A binder for this site on an ENTH domain-containing protein from Pentapetalae faced a mixed chemical problem: a largely helical surface where acidic, basic and neutral polar side chains lay among a few hydrophobic ones. It had to cover nonpolar patches without stranding polar groups away from water.

Target sequence: MAEIAQATKKFSECSIAMNVLWTRLKEIDKNWRYVYKALVVLEYLVAHGSERAVDDIVEHTYHISSLTKFEYVEPNGKDVGINVRKKAEHIVSLLNDKDRIQEVRDKASANRENQDLHP

Starting nanobody: QVQLQESGGGLVQAGGSLRLSCAASGSISRILVSGWYRQAPGKQRELVAAINGLDATHYANSVKGRFTISRDNAANTVYLQMNSLKPEDTAVYYCNVLLRARGEPLSSYWGQGTQVTVSS

The two are predicted to dock like this:
């Protein structure tokens, strides 16, 4: 997570990292976990990534929005596609709210500075 | 409940312009993503342009610099300004909107399509 966020701070590394994530969102069916994990990384980058990475994510809201209709039911009848749909819905809602984006970024920045070590 | 009404299509000569509108009606609390797609005969539907609630935009490479997507939140309407039209732009154009109707889960809606024909 943190290594990916740091990589987005360099132009060439940001393009490579983001392209990998957008490509993983194209997975379907039994590979739903790749899609879900890519969404988790994208959500993490909204809080911890460079401004360039955040801009790219916001500009690609349409990719994430397409996943709100993601369908996959395991052979046992369990609807695991809901995990992708719910995560996608959350991220799209976040990406449409400038104050929430700034809030998650401010919180992430404050946590890095404070180093809460009180077990 | 939620209905999309597309308008603004038609026949235009190459180099001309058209402006498409897609108005959403119903008890809408929030539109999150709007887009225009097109489908030419014998081809798959492709994304043309998209815009989110923060006015961040994305365009297909084939239309960059010629088309502009915009929205009017008060009217629940998304627009596509199409300039410098080419015969290759001939297609049925569909709007797609991801929105929340009041009291309902987030849902995606498609318009019925509007024909754009660009003559040489």

All structures and binding outcomes here were estimated by computation, and none was measured. Residues are numbered sequentially along each chain, without an antibody numbering scheme. Each variant was compared with the parent sequence, the best design up to that point.

## Variant 1: R30Q/L106I

R30Q in CDR1 and L106I in CDR3 together came out ahead in the prediction and were kept. Binder R30 had hydrogen-bonded to the backbone of target N96, which Q30 only grazed. I106 lay against target E89 as leucine had, while binder R100 gained a hydrogen bond to target S93. That bond may have helped, but neither edit could be credited alone.

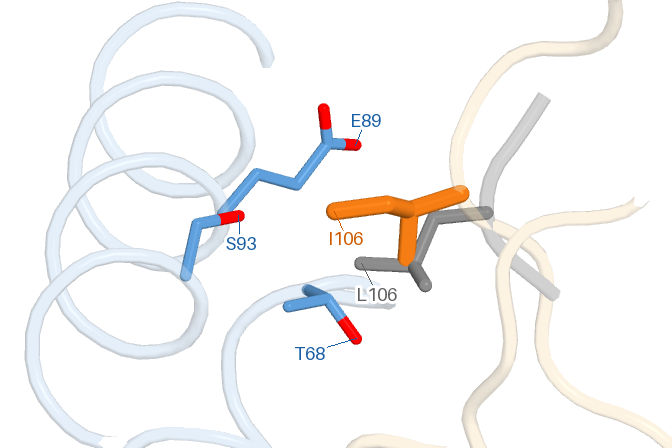
L106I near target T68, E89 and S93, with the old side chain gray, the new one orange and target residues blue. Throughout, dashed lines are the polar contacts of just the one model drawn; some don't hold up in repeat predictions, and the text doesn't count them.

## Variant 2: L98N

Predicted affinity rose with L98N in CDR3, which joined the parent sequence. Leucine had rested against target S65 and T68; asparagine hydrogen-bonded to S65, suggesting that this hydroxyl-bearing patch preferred a polar partner. Elsewhere, binder R100 gained a salt bridge to target E89, the backbone of binder I106 bonded to that same glutamate, and binder N52 bonded to the target's L95 backbone.

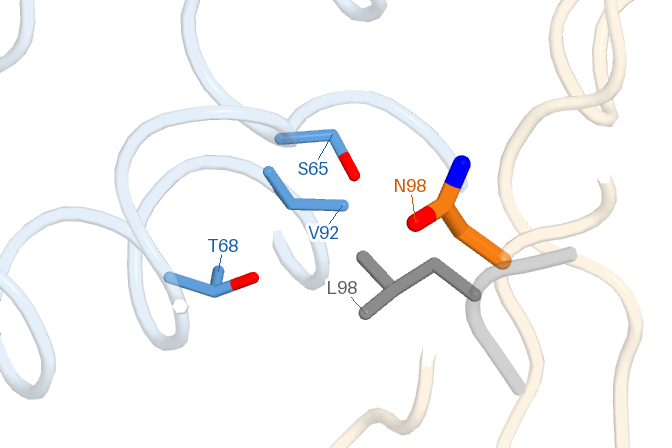
L98N beside target S65, T68 and V92.

## Variant 3: T57Y/S107H/S108Y

T57Y in CDR2, with S107H and S108Y in CDR3, was inferior by the score. Binder position 57 still only brushed target E59, and H107 lost serine's faint touch on target K69. Y108 spread over target S65, S66 and K69, but the salt bridge from binder R100 disappeared, possibly outweighing the added packing.

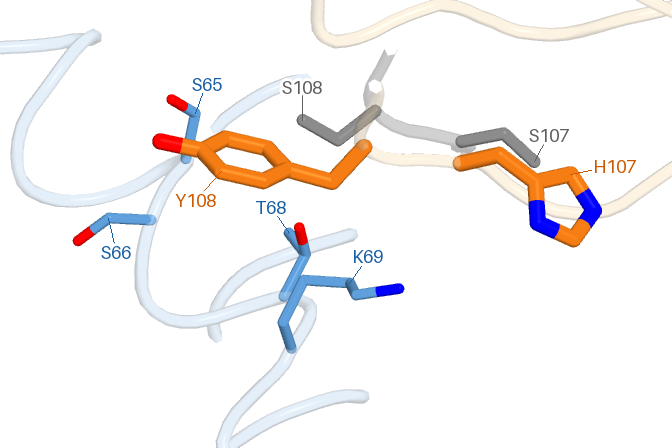
S108Y and S107H with target S65, S66, T68 and K69.

## Variant 4: L54F

With L54F in CDR2, predicted affinity fell sharply. Phenylalanine kept leucine's contacts with target N96 and K98 and reached target V58. However, binder A56 left target V58 and E59, and binder N52 lost its bond to target L95. The ring probably crowded its neighbors out of position.

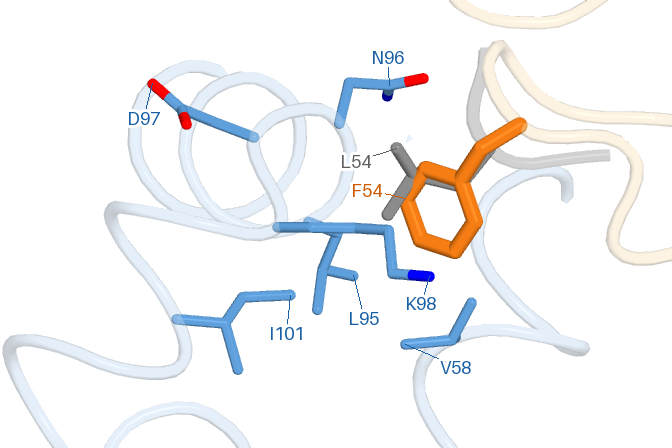
L54F among target V58, N96 and K98.

## Variant 5: L54I/T57Y/S108E

L54I and T57Y in CDR2, plus S108E in CDR3, proved superior by the score, and all were carried forward. I54 retained the packing on target N96 and K98, and Y57 stayed marginal at target E59. Where serine had scarcely reached target K69, E108 lay against it and formed a salt bridge. Charge pairing was a plausible explanation, though it was not isolated.

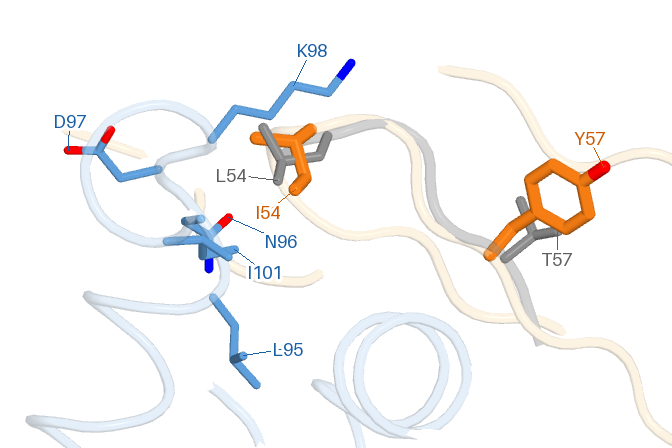
L54I and T57Y with target N96, D97 and K98.

## Variant 6: I54M/Y57R/I106M

I54M and Y57R in CDR2, with I106M in CDR3, came out behind in the prediction. M54 added contacts with target D97 and I101, while R57, like tyrosine, merely skimmed target E59. M106 still covered target E89 and V92 but lacked the backbone bond to E89, and binder N98 lost its bond to target S65. Flexible methionines may have held the loops less precisely than branched isoleucines.

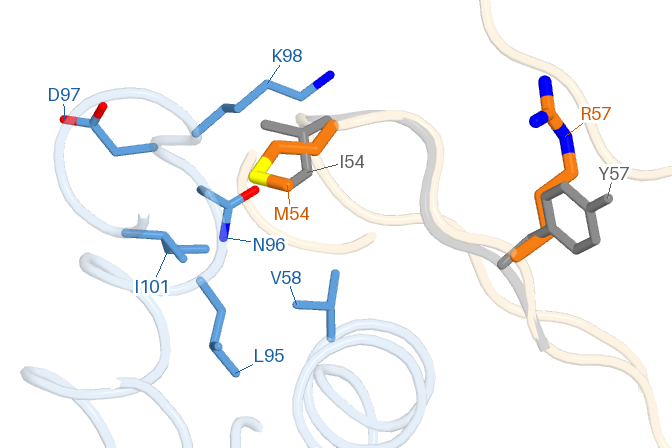
I54M and Y57R with target D97, K98 and I101.

## Variant 7: L32E/A56K/P105Y

Predicted affinity fell steeply for L32E/A56K/P105Y, one edit in each CDR. E32 traded leucine's packing on target V92 and N96 for another hydrogen bond to N96. K56 kept alanine's contact with target V58 but lost E59, despite their opposite charges, and position 105 remained peripheral. Binder N52 and R100 each lost a hydrogen bond. Putting charges into close-packed positions was probably costly.

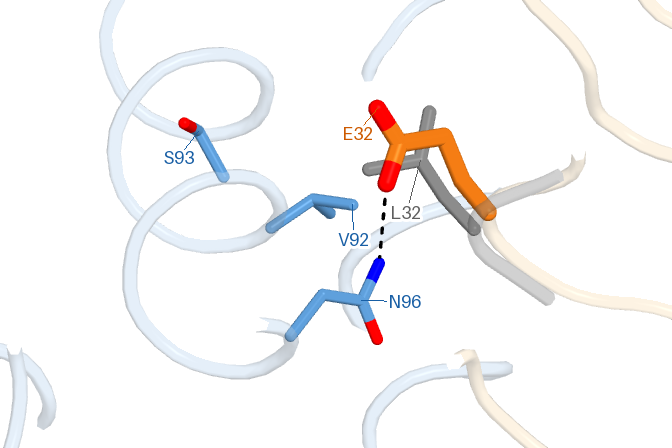
L32E beside target V92, S93 and N96.

## Variant 8: L32F/N98L

L32F in CDR1, paired with the CDR3 reversion N98L, was inferior by the score. F32 kept leucine's contacts and added target S93. L98 touched target S65 without a hydrogen bond, and the polar links from binder R100 and I106 to target E89 and S93 vanished. Losing these seemed a likelier cause than gaining the ring.

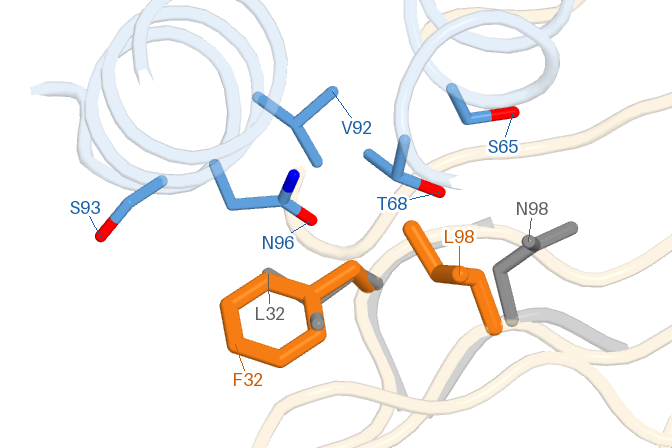
L32F and N98L with target S65, V92 and N96.

## Variant 9: V33Y/A56I

V33Y in CDR1 and A56I in CDR2 finished far behind in the prediction. Valine had nestled against target T61, Y62 and S65, and alanine against target V58 and E59. The variant could not be placed reliably, so its contacts were unknown; either larger side chain may have exceeded the available room.

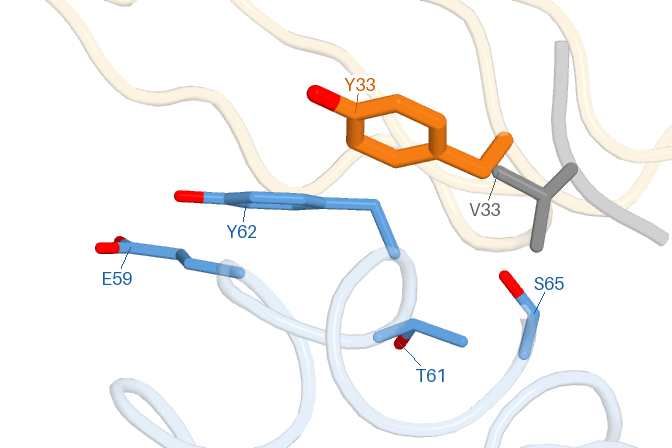
V33Y near target T61, Y62 and S65.

## Variant 10: N52D

The CDR2 edit N52D brought a large fall in predicted affinity. Asparagine had packed against target T61 and hydrogen-bonded to both it and the target's L95 backbone. No dependable binding geometry emerged with aspartate. Its shape is similar, but it carries a charge and lacks the amide hydrogens that a backbone carbonyl accepts, which likely explained the loss.

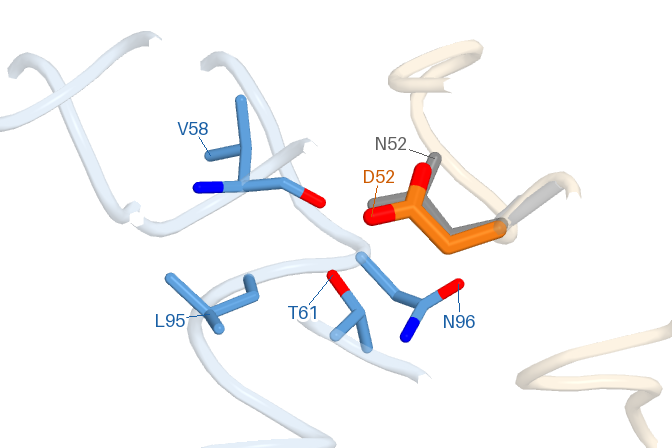
N52D overlaid on the parent's pose, near target T61 and L95.

## Variant 11: V33Y/N52F/E108Q

V33Y/N52F/E108Q, spanning all three CDRs, was far inferior by the score and left the binding mode uncertain. Rings replaced two compact residues that had met target T61, and neutral glutamine could not preserve the salt bridge to target K69. Any of these could have contributed.

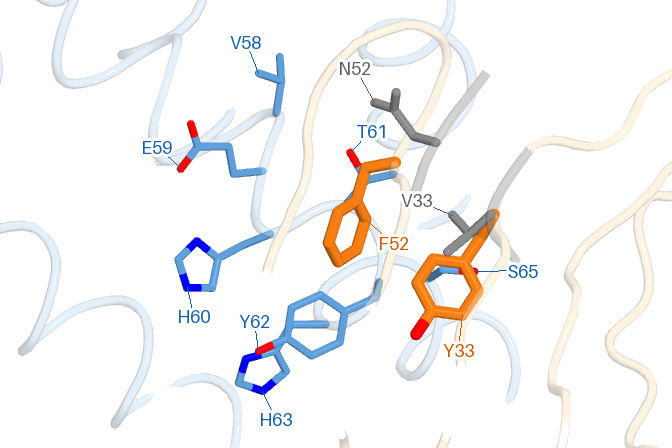
N52F and V33Y overlaid on the parent's pose, near target T61, Y62 and S65.

## Variant 12: N52L/E108N

N52L in CDR2 with E108N in CDR3 came out far behind in the prediction, without a trustworthy placement. Leucine's side chain could not supply asparagine's hydrogen bonds to target T61 and L95, and N108 removed the charge facing target K69. Their separate costs remained unknown.

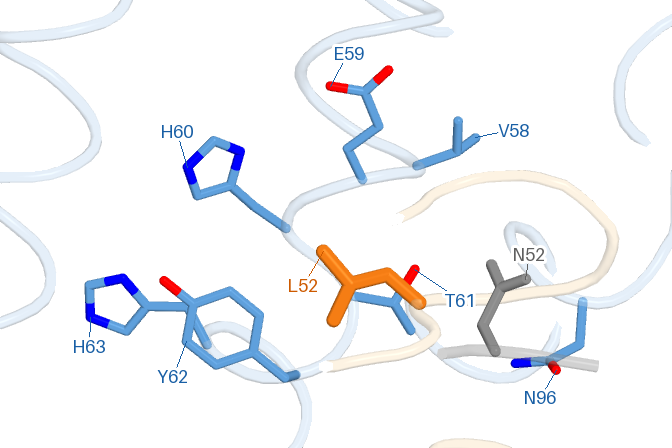
N52L overlaid on the parent's pose, near target V58, T61 and N96.

## Variant 13: N98E

N98E in CDR3 lowered predicted affinity. Glutamate exchanged the hydrogen bond to target S65 for packing there, a bond to target T68 and a salt bridge to target K69. Meanwhile, binder R100 lost its salt bridge to target E89, and binder I106 left target V92. The longer, charged side chain apparently gained locally at the expense of the rest of the loop.

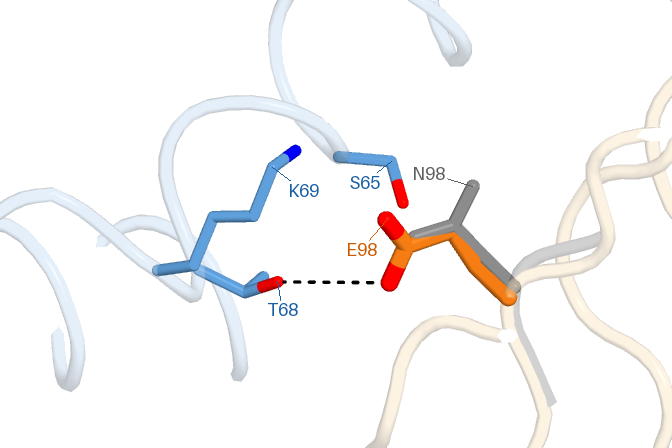
N98E beside target S65, T68 and K69.

## Variant 14: A50P/N52D/I54D

Predicted affinity fell heavily with A50P/N52D/I54D in CDR2, and the complex could not be modelled with confidence. Proline replaced an alanine lying against target Y62, and aspartate replaced the isoleucine covering target N96 and K98. Since N52D alone had already caused a large drop, little could be inferred about the other edits.

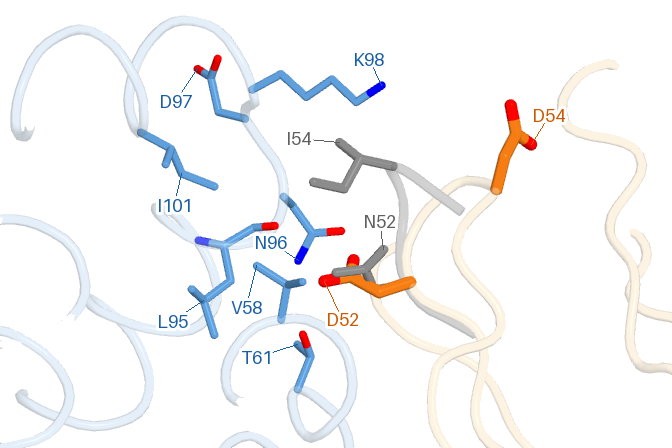
N52D and I54D overlaid on the parent's pose, near target T61, L95 and K98.

## Variant 15: L32Y/E108R

L32Y in CDR1 with E108R in CDR3 trailed the parent sequence in the prediction. Y32 added target S93 to leucine's contacts. R108 lay against target S66 and K69, replacing a salt bridge with a probably unfavorable meeting of like charges. Binder N98 and R100 also lost their hydrogen bonds to target S65 and S93.

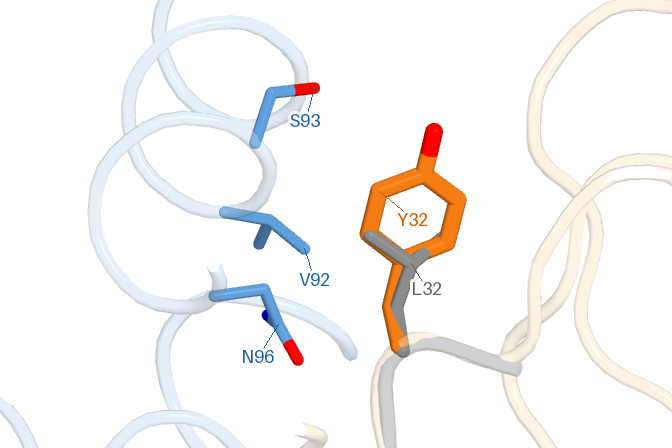
L32Y beside target V92, S93 and N96.

## Variant 16: I54Y

I54Y in CDR2 was markedly inferior by the score. Tyrosine kept isoleucine's packing, reached target D97 and hydrogen-bonded to the target's N96 backbone. Yet binder N52 lost both its hydrogen bonds, and binder N98 its bond to target S65. As with phenylalanine, a ring here appeared to disturb more valuable contacts.

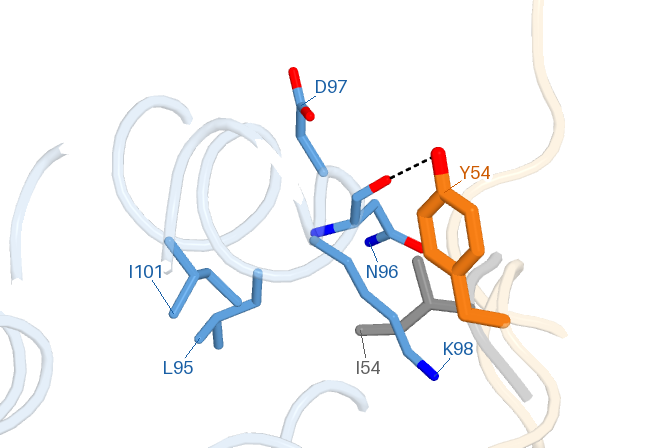
I54Y among target N96, D97 and K98.

## Variant 17: N98L

On its own, N98L in CDR3 made predicted affinity fall. Packing replaced the hydrogen bond to target S65, and the polar links from binder R100 and I106 disappeared as in variant 8, showing that those losses did not require L32F. Asparagine seemed to help position the whole loop.

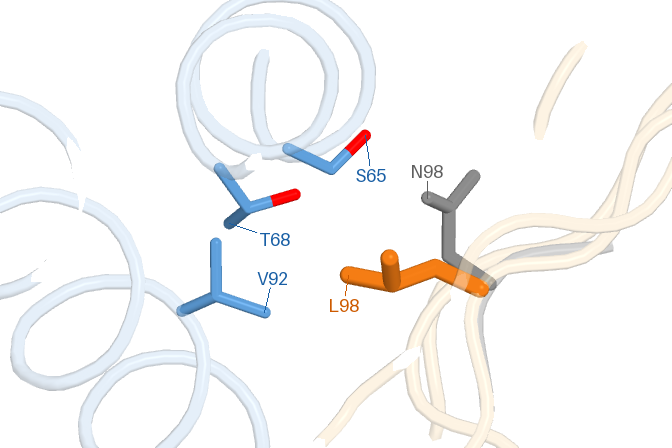
N98L beside target S65, T68 and V92.

## What the predictions favored

The best design was variant 5, carrying R30Q/L54I/T57Y/L98N/L106I/S108E. It had a confidently modelled interface and far higher predicted affinity than the starting nanobody.

Final sequence: QVQLQESGGGLVQAGGSLRLSCAASGSISQILVSGWYRQAPGKQRELVAAINGIDAYHYANSVKGRFTISRDNAANTVYLQMNSLKPEDTAVYYCNVNLRARGEPISEYWGQGTQVTVSS

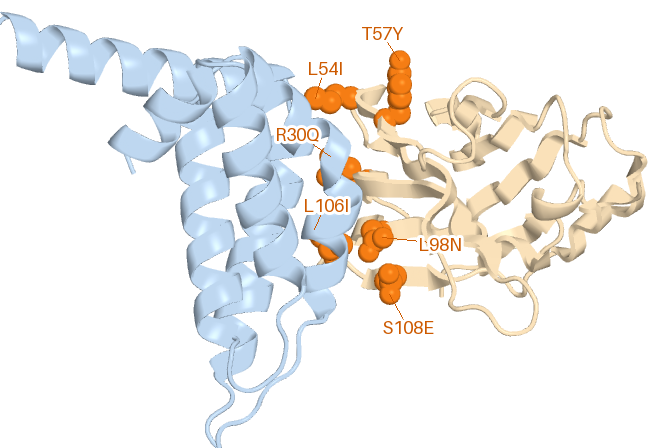
The whole final complex, with the target pale blue, the binder pale orange and side chains differing from the start as orange spheres.

The predictions favored neutral amides at two binder positions: N52, bridging target T61 and the L95 backbone, and N98, facing target S65. They also favored complementary charges, with binder R100 opposite target E89 and binder E108 opposite target K69, although neither was tested alone.

Compact nonpolar side chains supplied the packing: binder L32 on target V92 and N96, V33 and A50 on target Y62, I54 on target N96 and K98, A56 on target V58, and I106 on target E89 and V92. Binder L47, G53 and H58 also made contact but were never varied.

The clearest things to avoid were rings at binder position 54, aspartate at 52, and leucine or glutamate at 98. Enlarging 33 or 56 and replacing L32 were disfavored only in combination with other edits. Across these predictions, extra contacts at one position tended not to pay when hydrogen bonds and salt bridges elsewhere gave way.